A surface that mixes exposed hydrophobic side chains with charged ones sets a binder two tasks: it must cover the nonpolar groups, and it must leave each nearby charge with either water or a partner. The site considered here, on a DUF2577 domain-containing protein from Peptostreptococcaceae, is of this kind. Its strands display phenylalanine, isoleucine and leucine, and its loops are rich in glutamate and aspartate. The binder is a nanobody.

Target sequence: MKDNNPMLELAALIEGLIKDAKEEEVFLGEVKSGYPNLKIKFKDIILEKENLLISSLVKDRLDKKPMYKNDYKYEIKTGDTVVMLARGDKFVIIDKVVSI

Starting nanobody: QVQLVESGGGLVQAGGSLRLSCAASGFTGIILMMAWYRQAPGKEREWVAAIIGSGDSTKYADSVKGRFTISRDNAKNTVYLQMNSLKPEDTAVYYCYVLIFRSYWGQGTQVTVSA

Co-folded model of the target and the binder:
Amino acid sequence: MKDNNPMLELAALIEGLIKDAKEEEVFLGEVKSGYPNLKIKFKDIILEKENLLISSLVKDRLDKKPMYKNDYKYEIKTGDTVVMLARGDKFVIIDKVVSI
Amino acid sequence: QVQLVESGGGLVQAGGSLRLSCAASGFTGIILMMAWYRQAPGKEREWVAAIIGSGDSTKYADSVKGRFTISRDNAKNTVYLQMNSLKPEDTAVYYCYVLIFRSYWGQGTQVTVSA
Repeated sequence: MKDNNPMLELAALIEGLIKDAKEEEVFLGEVKSGYPNLKIKFKDIILEKENLLISSLVKDRLDKKPMYKNDYKYEIKTGDTVVMLARGDKFVIIDKVVSI
Repeated sequence: QVQLVESGGGLVQAGGSLRLSCAASGFTGIILMMAWYRQAPGKEREWVAAIIGSGDSTKYADSVKGRFTISRDNAKNTVYLQMNSLKPEDTAVYYCYVLIFRSYWGQGTQVTVSA
């Protein structure tokens, strides 16, 4: 059993999470077919619907209808680069990335 | 500490068969993807086959479709590449690739196909 200092326990937990994040690789993929029929190239392998998830935030942005005629429309299209993380047996698309 | 142990390479005559194995150990978590790449002398490393998730999603390079079969044994965390109808152009060092939280590469195993 541990001692009664909960701040030391919290600090140890946070340090463990930081170490895990440092060991995790971020995966970049090239979009070969845009939403909704996503195909992502990763290390010459084409990932398709059965291999992919997208974050709920990205899904909401992709499905949102423009309110005004000239409003920005978020898209994921051929030639875009996406950043992905591993979750279970899927690649999870977190967002697309662009040059500044 | 993740370790990959490759085996099954060697010398074979054209038309023959070989079975490569790669056993992964020293980790916790789920293996997202296992794959084979190859590199012939003076050429860039190229992808050969991949098995994604628990085994239902397999993908092959066009040059090996119908001749090579990738499979995995989830209990042993081992990926296999069954190579049939081998051709001299299949001669290369074959590298095991395993994706868990990050990428891991094997040391490579030589496959030589003589005419």

Residues are numbered sequentially along each chain, not by an antibody scheme, and belong to the binder unless assigned to the target. All structures and binding effects described here come from computation rather than experiment.

At the start, all three binding loops take part. Leu32 and Met33 of CDR1 rest on the target's hydrophobic strands, Ser57 and Lys59 of CDR2 make polar contacts, and CDR3 presents Tyr97, Leu99 and Phe101. Framework residues Tyr37 and Trp47 also meet the target. Each design is made from the best one so far, called the baseline, and compared with it.

The first mutation is Leu99→Ile, at a leucine that lies against target Phe27 and Phe91. It is predicted to render the nanobody more potent at binding the target. Isoleucine keeps both rings and reaches target Phe42 as well, suggesting that its shape fits this aromatic cluster better. Nearby, Arg102 gains a salt bridge to target Glu25, and Ser103 gains hydrogen bonds to the backbone of target Glu24. Ile30 eases away from target Gly88, and Lys59 loses its salt bridge to target Glu50. This design becomes the baseline.

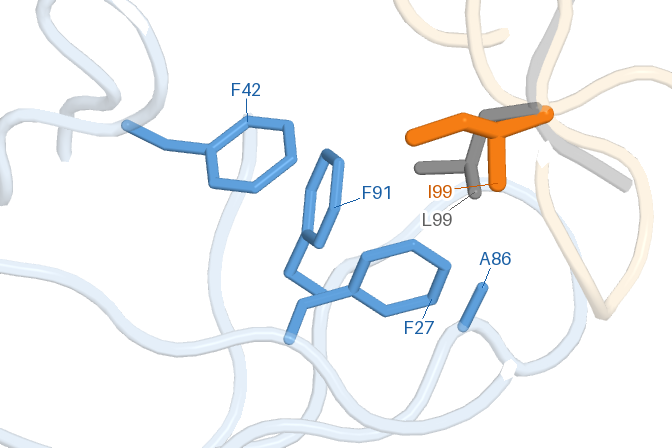
Leu99→Ile beside target Phe27, Phe42 and Phe91, with the old side chain in gray overlaid on the new pose, the new side chain in orange and target residues in blue. Each close-up shows one of several predicted models, with close polar atoms joined by dashes; only those that persist from model to model count as bonds in the text.

Tyr97→Ile/Ile100→Tyr/Ser103→Arg alters CDR3. Tyr97 leans on target Lys43, Ile100 grazes target Ala86, and Ser103 touches target Phe27 while bonding to target Glu24. For this variant, predicted binding deteriorates sharply. No reliable bound arrangement emerges, so there are no new contacts to examine, and the loss cannot be assigned to any one mutation.

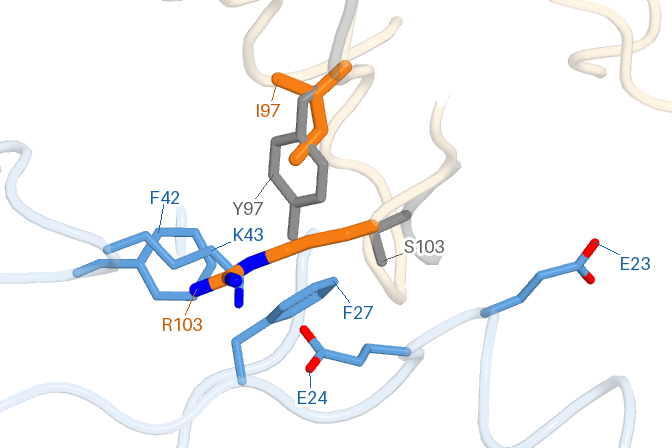
Ser103→Arg and Tyr97→Ile, overlaid on the earlier pose near target Glu24, Phe27 and Lys43.

In Leu32→Ser/Ala35→Trp/Ser103→Tyr, the outgoing leucine contacts target Ala86, Asp89, Lys90 and Phe91, the alanine just reaches target Ile45, and the serine holds the backbone of target Glu24. The variant is predicted to show much weaker binding than the baseline. Its placement on the target is uncertain. Lost nonpolar contact and crowding by the added rings are both plausible causes.

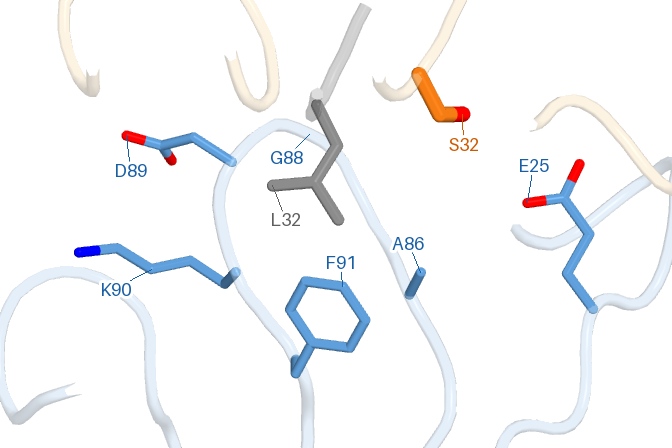
Leu32→Ser near target Ala86, Asp89, Lys90 and Phe91.

Leu32→Phe offers a larger, aromatic side chain to the same patch, between target Ala86 and Phe91. It is expected to leave the binder less potent than the baseline. The ring keeps the leucine's partners and adds target Gly88, but CDR2 rearranges: Ser54 bonds to target Asp89, Ile52 leaves target Asn51, and Lys59 trades target Glu48 for Glu50. The extra bulk perhaps disturbs the overall fit, so added local contact need not mean a better interface.

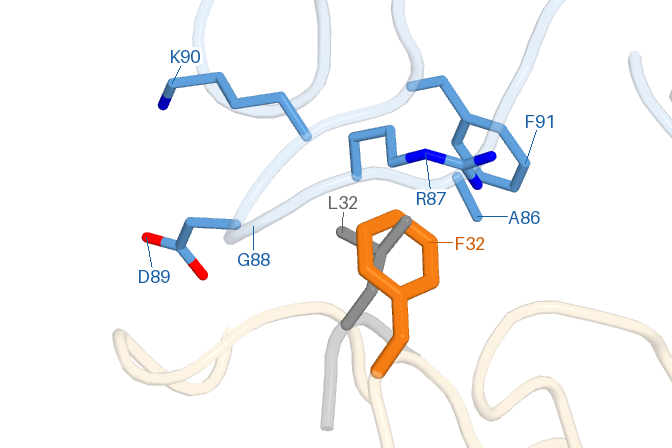
Leu32→Phe with the target segment from Ala86 to Phe91.

Ser103→Thr adds a methyl group to the residue that bonds to the backbone of target Glu24 and touches target Phe27. Computed binding deteriorates severely, and the complex can no longer be modelled with confidence. Threonine retains the hydroxyl, so the likely difficulty is its branch at the β-carbon, which takes up room and restricts the main chain.

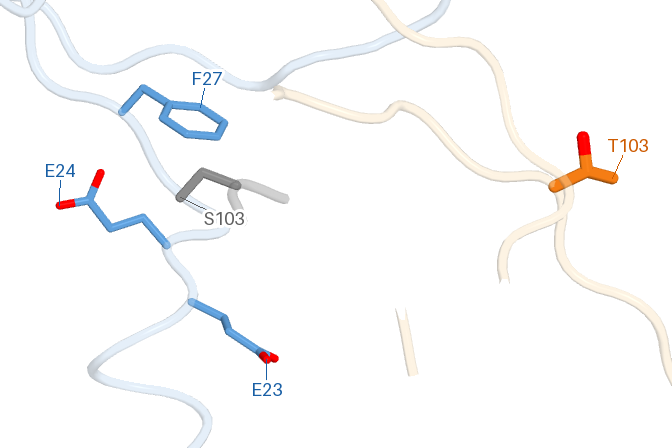
Ser103→Thr, overlaid on the earlier pose beside target Glu23, Glu24 and Phe27.

Arg102→Leu replaces a side chain that forms salt bridges with target Asp20, Glu23 and Glu25. This variant is expected to bind far more weakly than the baseline. It finds no well-defined position on the target. Leucine cannot pair with carboxylates, which suggests that the arginine helps anchor CDR3 to this acidic stretch.

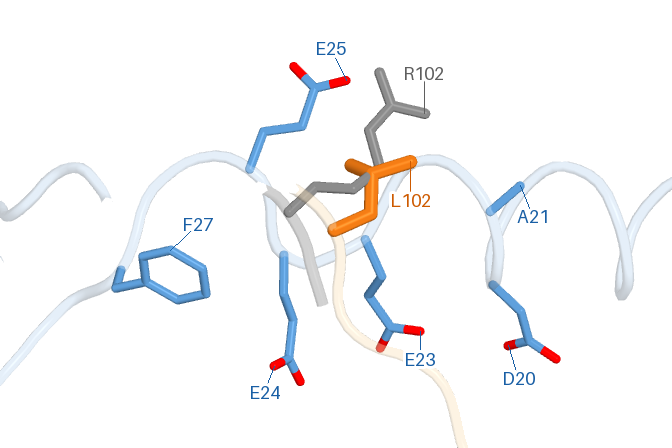
Arg102→Leu among target Asp20, Glu23 and Glu25.

Ser57→Ala removes the hydroxyl from a CDR2 residue that hydrogen-bonds to target Asn51. The mutation is predicted to render the binder much less potent. No dependable structure results, but since the two side chains differ by only an oxygen atom, loss of that bond is the simplest explanation.

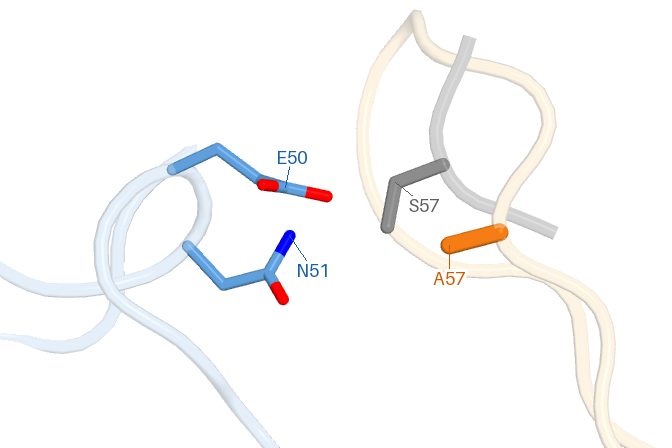
Ser57→Ala beside target Glu50 and Asn51.

Ile30→Thr/Lys59→Arg/Ile99→Met involves all three loops. Ile30 brushes target Gly88 and Asp89, Lys59 bonds to the backbone of target Ile46 and pairs with target Glu48, and Ile99 sits in the aromatic cluster. For this variant, modelled binding deteriorates greatly. The bound geometry is unresolved and the effects cannot be separated, although keeping the charge at 59 and the hydrophobicity at 99 is evidently not enough.

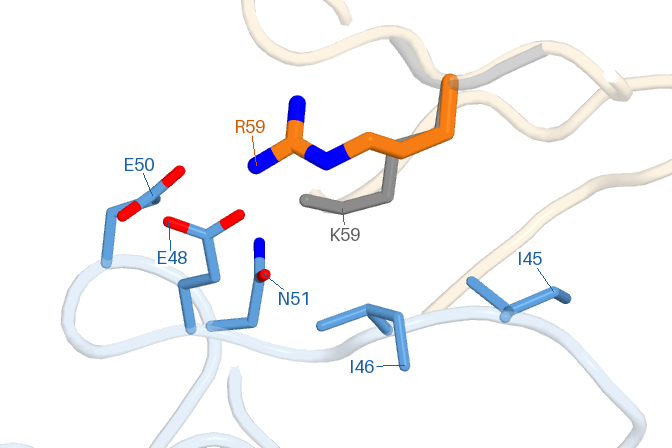
Lys59→Arg, overlaid on the earlier pose near target Ile46, Glu48 and Glu50.

Leu32→Ile exchanges the leucine on target Ala86, Asp89, Lys90 and Phe91 for its isomer. The variant is expected to show far weaker binding than the baseline, and it yields no trustworthy complex. Size and hydrophobicity hardly change, so branching next to the backbone may be the cause. The same exchange that suits position 99 appears not to suit this one.

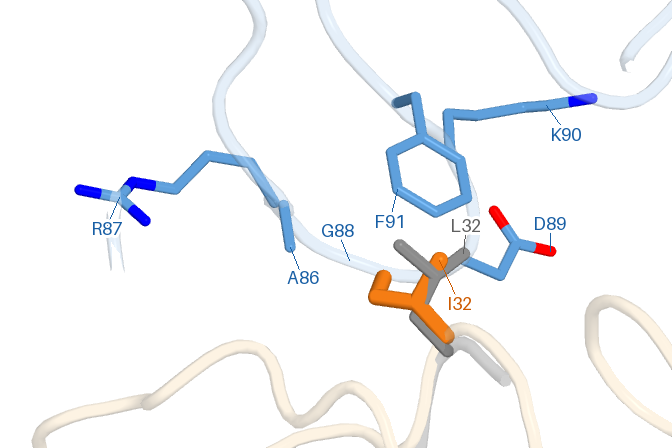
Leu32→Ile, overlaid on the earlier pose against target Ala86, Asp89 and Phe91.

Tyr97→Trp enlarges the ring that lies along target Lys43. Relative to the baseline, it is predicted to make the binder less potent. Tryptophan touches target Phe42 as well as Lys43, but Tyr37 and Lys59 lose their hydrogen bonds to the target backbone at Lys43 and Ile46, respectively. The larger ring seems to gain its contact at the expense of polar bonds, which demand precise geometry.

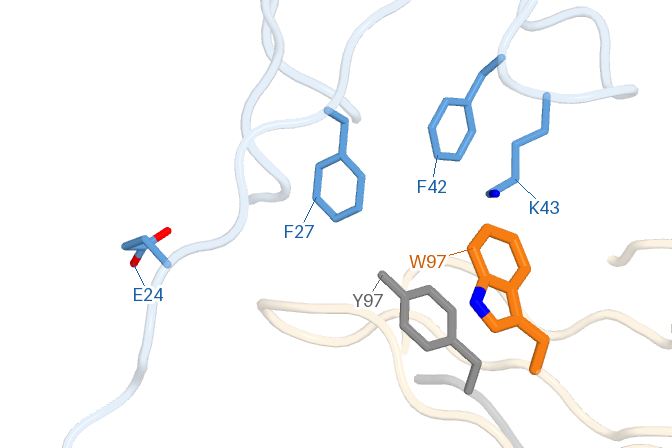
Tyr97→Trp beside target Phe27, Phe42 and Lys43.

Ser103→Gly deletes a side chain that touches target Phe27 and bonds to the backbone of target Glu24. For this variant, predicted binding improves. The bond between the two main chains survives, while the side-chain contacts disappear and Met33 leaves target Phe42. These contacts do not explain the gain, though glycine's flexibility might let the backbone pair with less strain. Gly103 joins Ile99 in the baseline.

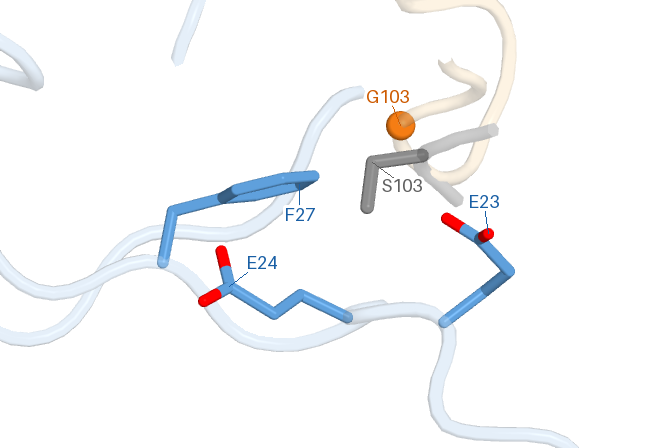
Ser103→Gly next to target Glu23, Glu24 and Phe27.

Ser57→Thr/Phe101→Arg/Gly103→Ser changes the partner of target Asn51, a ring that only skims target Glu25, Phe27 and Ala86, and the glycine paired with target Glu24. The variant is expected to bind much more weakly than the baseline. With no credible model of the complex, this design alone cannot show which mutation is responsible.

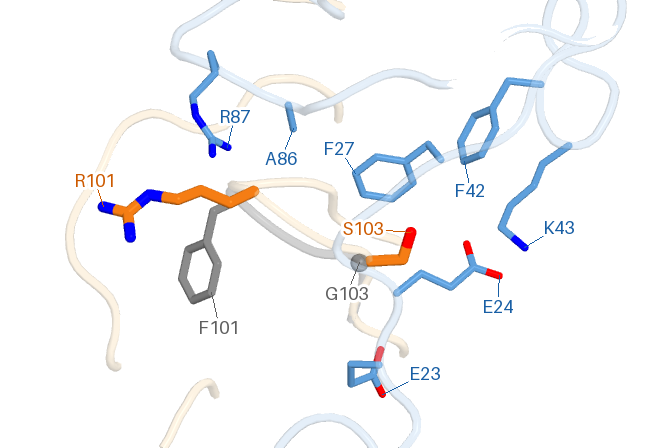
Phe101→Arg and Gly103→Ser, overlaid on the earlier pose near target Glu24, Phe27 and Arg87.

Ser57→Thr by itself modifies only the residue bonded to target Asn51. It is predicted to render the binder far less potent. Threonine keeps that bond and adds one to target Asp89, while Tyr37 loses its packing against target Lys43, changes that hardly account for so large a drop. Taken with the alanine variant, the result suggests that position 57 needs a hydroxyl without extra bulk. This mutation could also suffice to explain the preceding design.

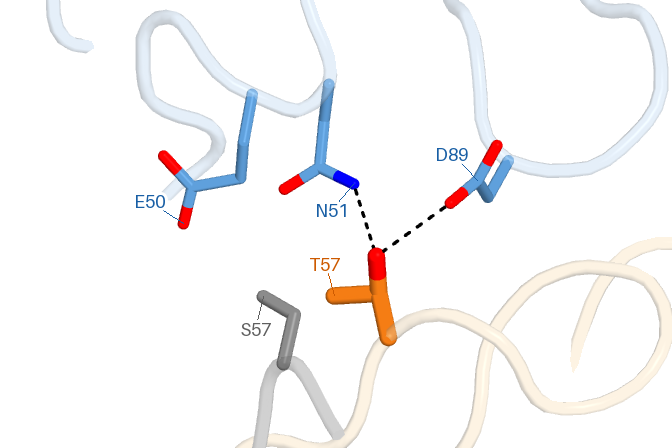
Ser57→Thr with target Glu50, Asn51 and Asp89.

Ile30→Val shortens a side chain in glancing contact with target Gly88 and Asp89. Computed binding persists about unchanged. Valine settles against target Gly88, and Tyr37 loses packing against target Lys43. The deleted carbon appears to contribute little, and the baseline keeps Ile30.

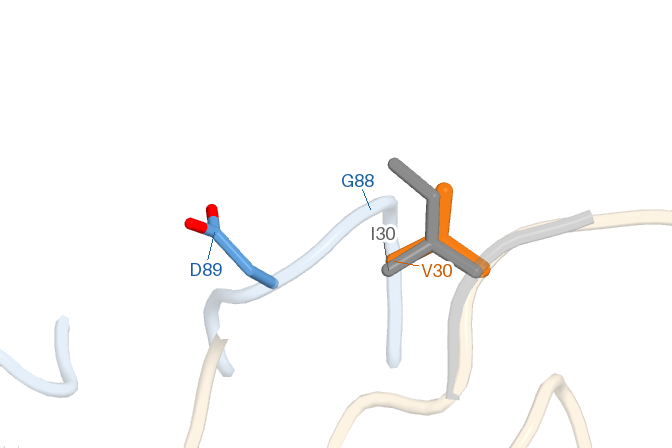
Ile30→Val beside target Gly88 and Asp89.

Leu32→Ala/Phe101→Arg/Gly103→Ser trims the leucine on target Ala86, Asp89, Lys90 and Phe91, replaces the lightly engaged ring near target Glu25, Phe27 and Ala86, and restores a side chain opposite target Glu24. The variant is predicted to show stronger binding than the baseline.

Ala32 touches only target Phe91, while Met33 now reaches that ring too and Ile52 meets target Leu47. Ser103 recovers its earlier contacts, and Lys59 no longer rests on target Ile46. Arg101 lies against target Arg87 despite their like charges, as arginines sometimes do. A smaller residue at 32 may let its neighbors approach the strands more closely, but no design isolates that effect. All three mutations enter the baseline.

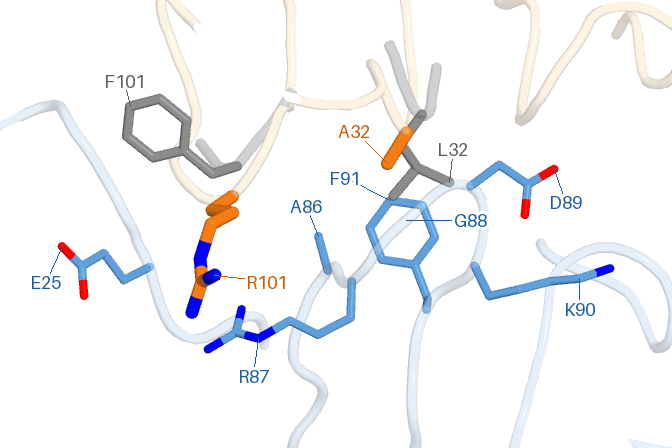
Leu32→Ala and Phe101→Arg near target Ala86, Arg87 and Phe91.

Tyr104→Gly removes a CDR3 ring that rests on target Glu23. The mutation is expected to make the binder much less potent, and it leaves the mode of binding undetermined. The tyrosine plausibly supplies contact surface and also steadies the segment carrying Arg102 and Ser103.

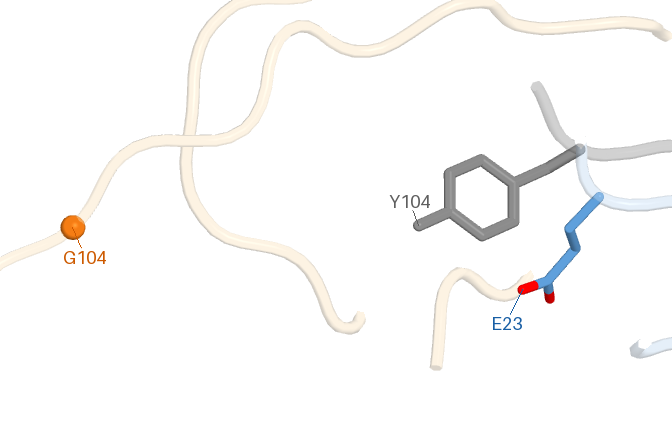
Tyr104→Gly, overlaid on the earlier pose beside target Glu23.

Ile30→Val returns in a baseline where the isoleucine sits more closely against target Gly88 and Asp89. For this variant, modelled binding stays much the same. Valine preserves both contacts, again implying that the extra carbon is dispensable. Ile30 remains.

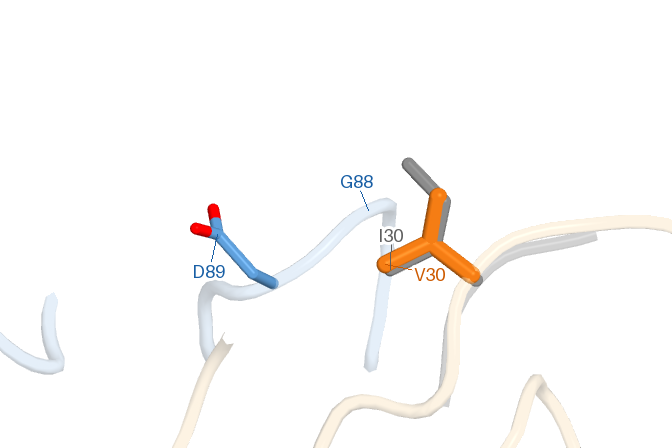
Ile30→Val with target Gly88 and Asp89.

Ala35→Leu enlarges a residue that only just reaches target Ile45. The variant is expected to show much weaker binding than the baseline. Leucine merely grazes target Lys43. Met33 gains contact with target Phe42 and Tyr97 bonds to target Glu24, but the polar links from Tyr37, Ser57 and Lys59 to target Lys43, Asn51 and Glu48 break. There seems to be no cavity to fill here, so the added volume probably shifts the binder.

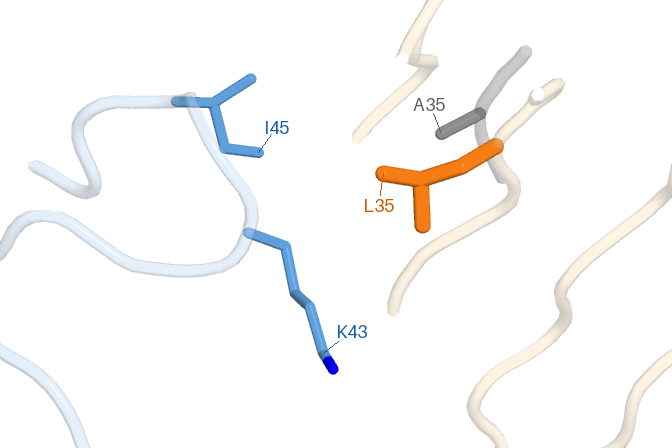
Ala35→Leu near target Lys43 and Ile45.

Ser103→Thr, now alongside Ala32 and Arg101, again adds a methyl to the serine that contacts target Glu24 and Phe27. It is predicted to render the binder far less potent than the baseline. This time the complex is defined: threonine keeps the hydrogen bonds and presses on both target residues, but Tyr104 loses target Glu23. The branch may displace its neighbor, in keeping with a preference for small, unbranched residues at 103.

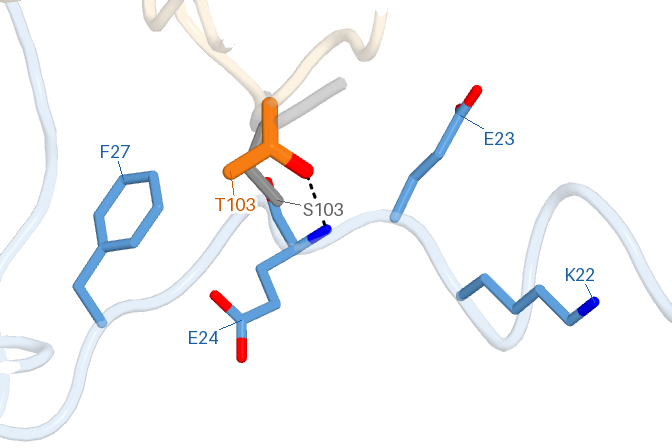
Ser103→Thr beside target Lys22, Glu23, Glu24 and Phe27.

The best design overall is therefore Leu32→Ala/Leu99→Ile/Phe101→Arg, with position 103 back at its original serine. It is predicted to bind far better than the starting nanobody, although confidence in its modelled interface is only moderate.

Final sequence: QVQLVESGGGLVQAGGSLRLSCAASGFTGIIAMMAWYRQAPGKEREWVAAIIGSGDSTKYADSVKGRFTISRDNAKNTVYLQMNSLKPEDTAVYYCYVIIRRSYWGQGTQVTVSA

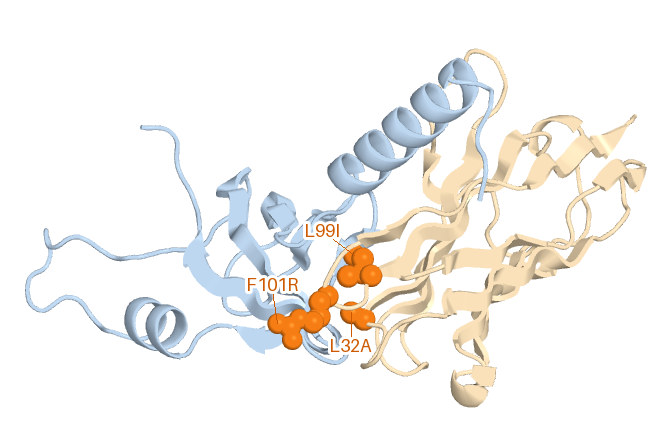
The whole final complex, with the target in pale blue, the binder in pale orange and the side chains of Ala32, Ile99 and Arg101 as orange spheres.

For this target, the predictions favor a hydrophobic center fitted by shape. Ile99 meets target Phe27, Phe42 and Phe91, while Met33, Trp47, Ala50 and Ile52, none of them varied, surround target Ile45. Alanine is preferred to leucine at 35. Ala32 and Arg101 are supported as a pair, and position 30 accepts isoleucine or valine.

Around that center, the predictions favor precise polar contacts: a positive Arg102 facing the target's acidic loop, the ring of Tyr104 on target Glu23, serine or glycine at 103 pairing with the backbone of target Glu24, and the small hydroxyl side chain of Ser57 at target Asn51. The bond from Tyr37 to the backbone of target Lys43 and the salt bridge from Lys59 to target Glu48 also appear worth preserving. The changes to avoid are extra bulk at 32, 35 and 97, β-branching at 32, 57 and 103, and removal of the hydroxyl at 57, the charge at 102 or the ring at 104.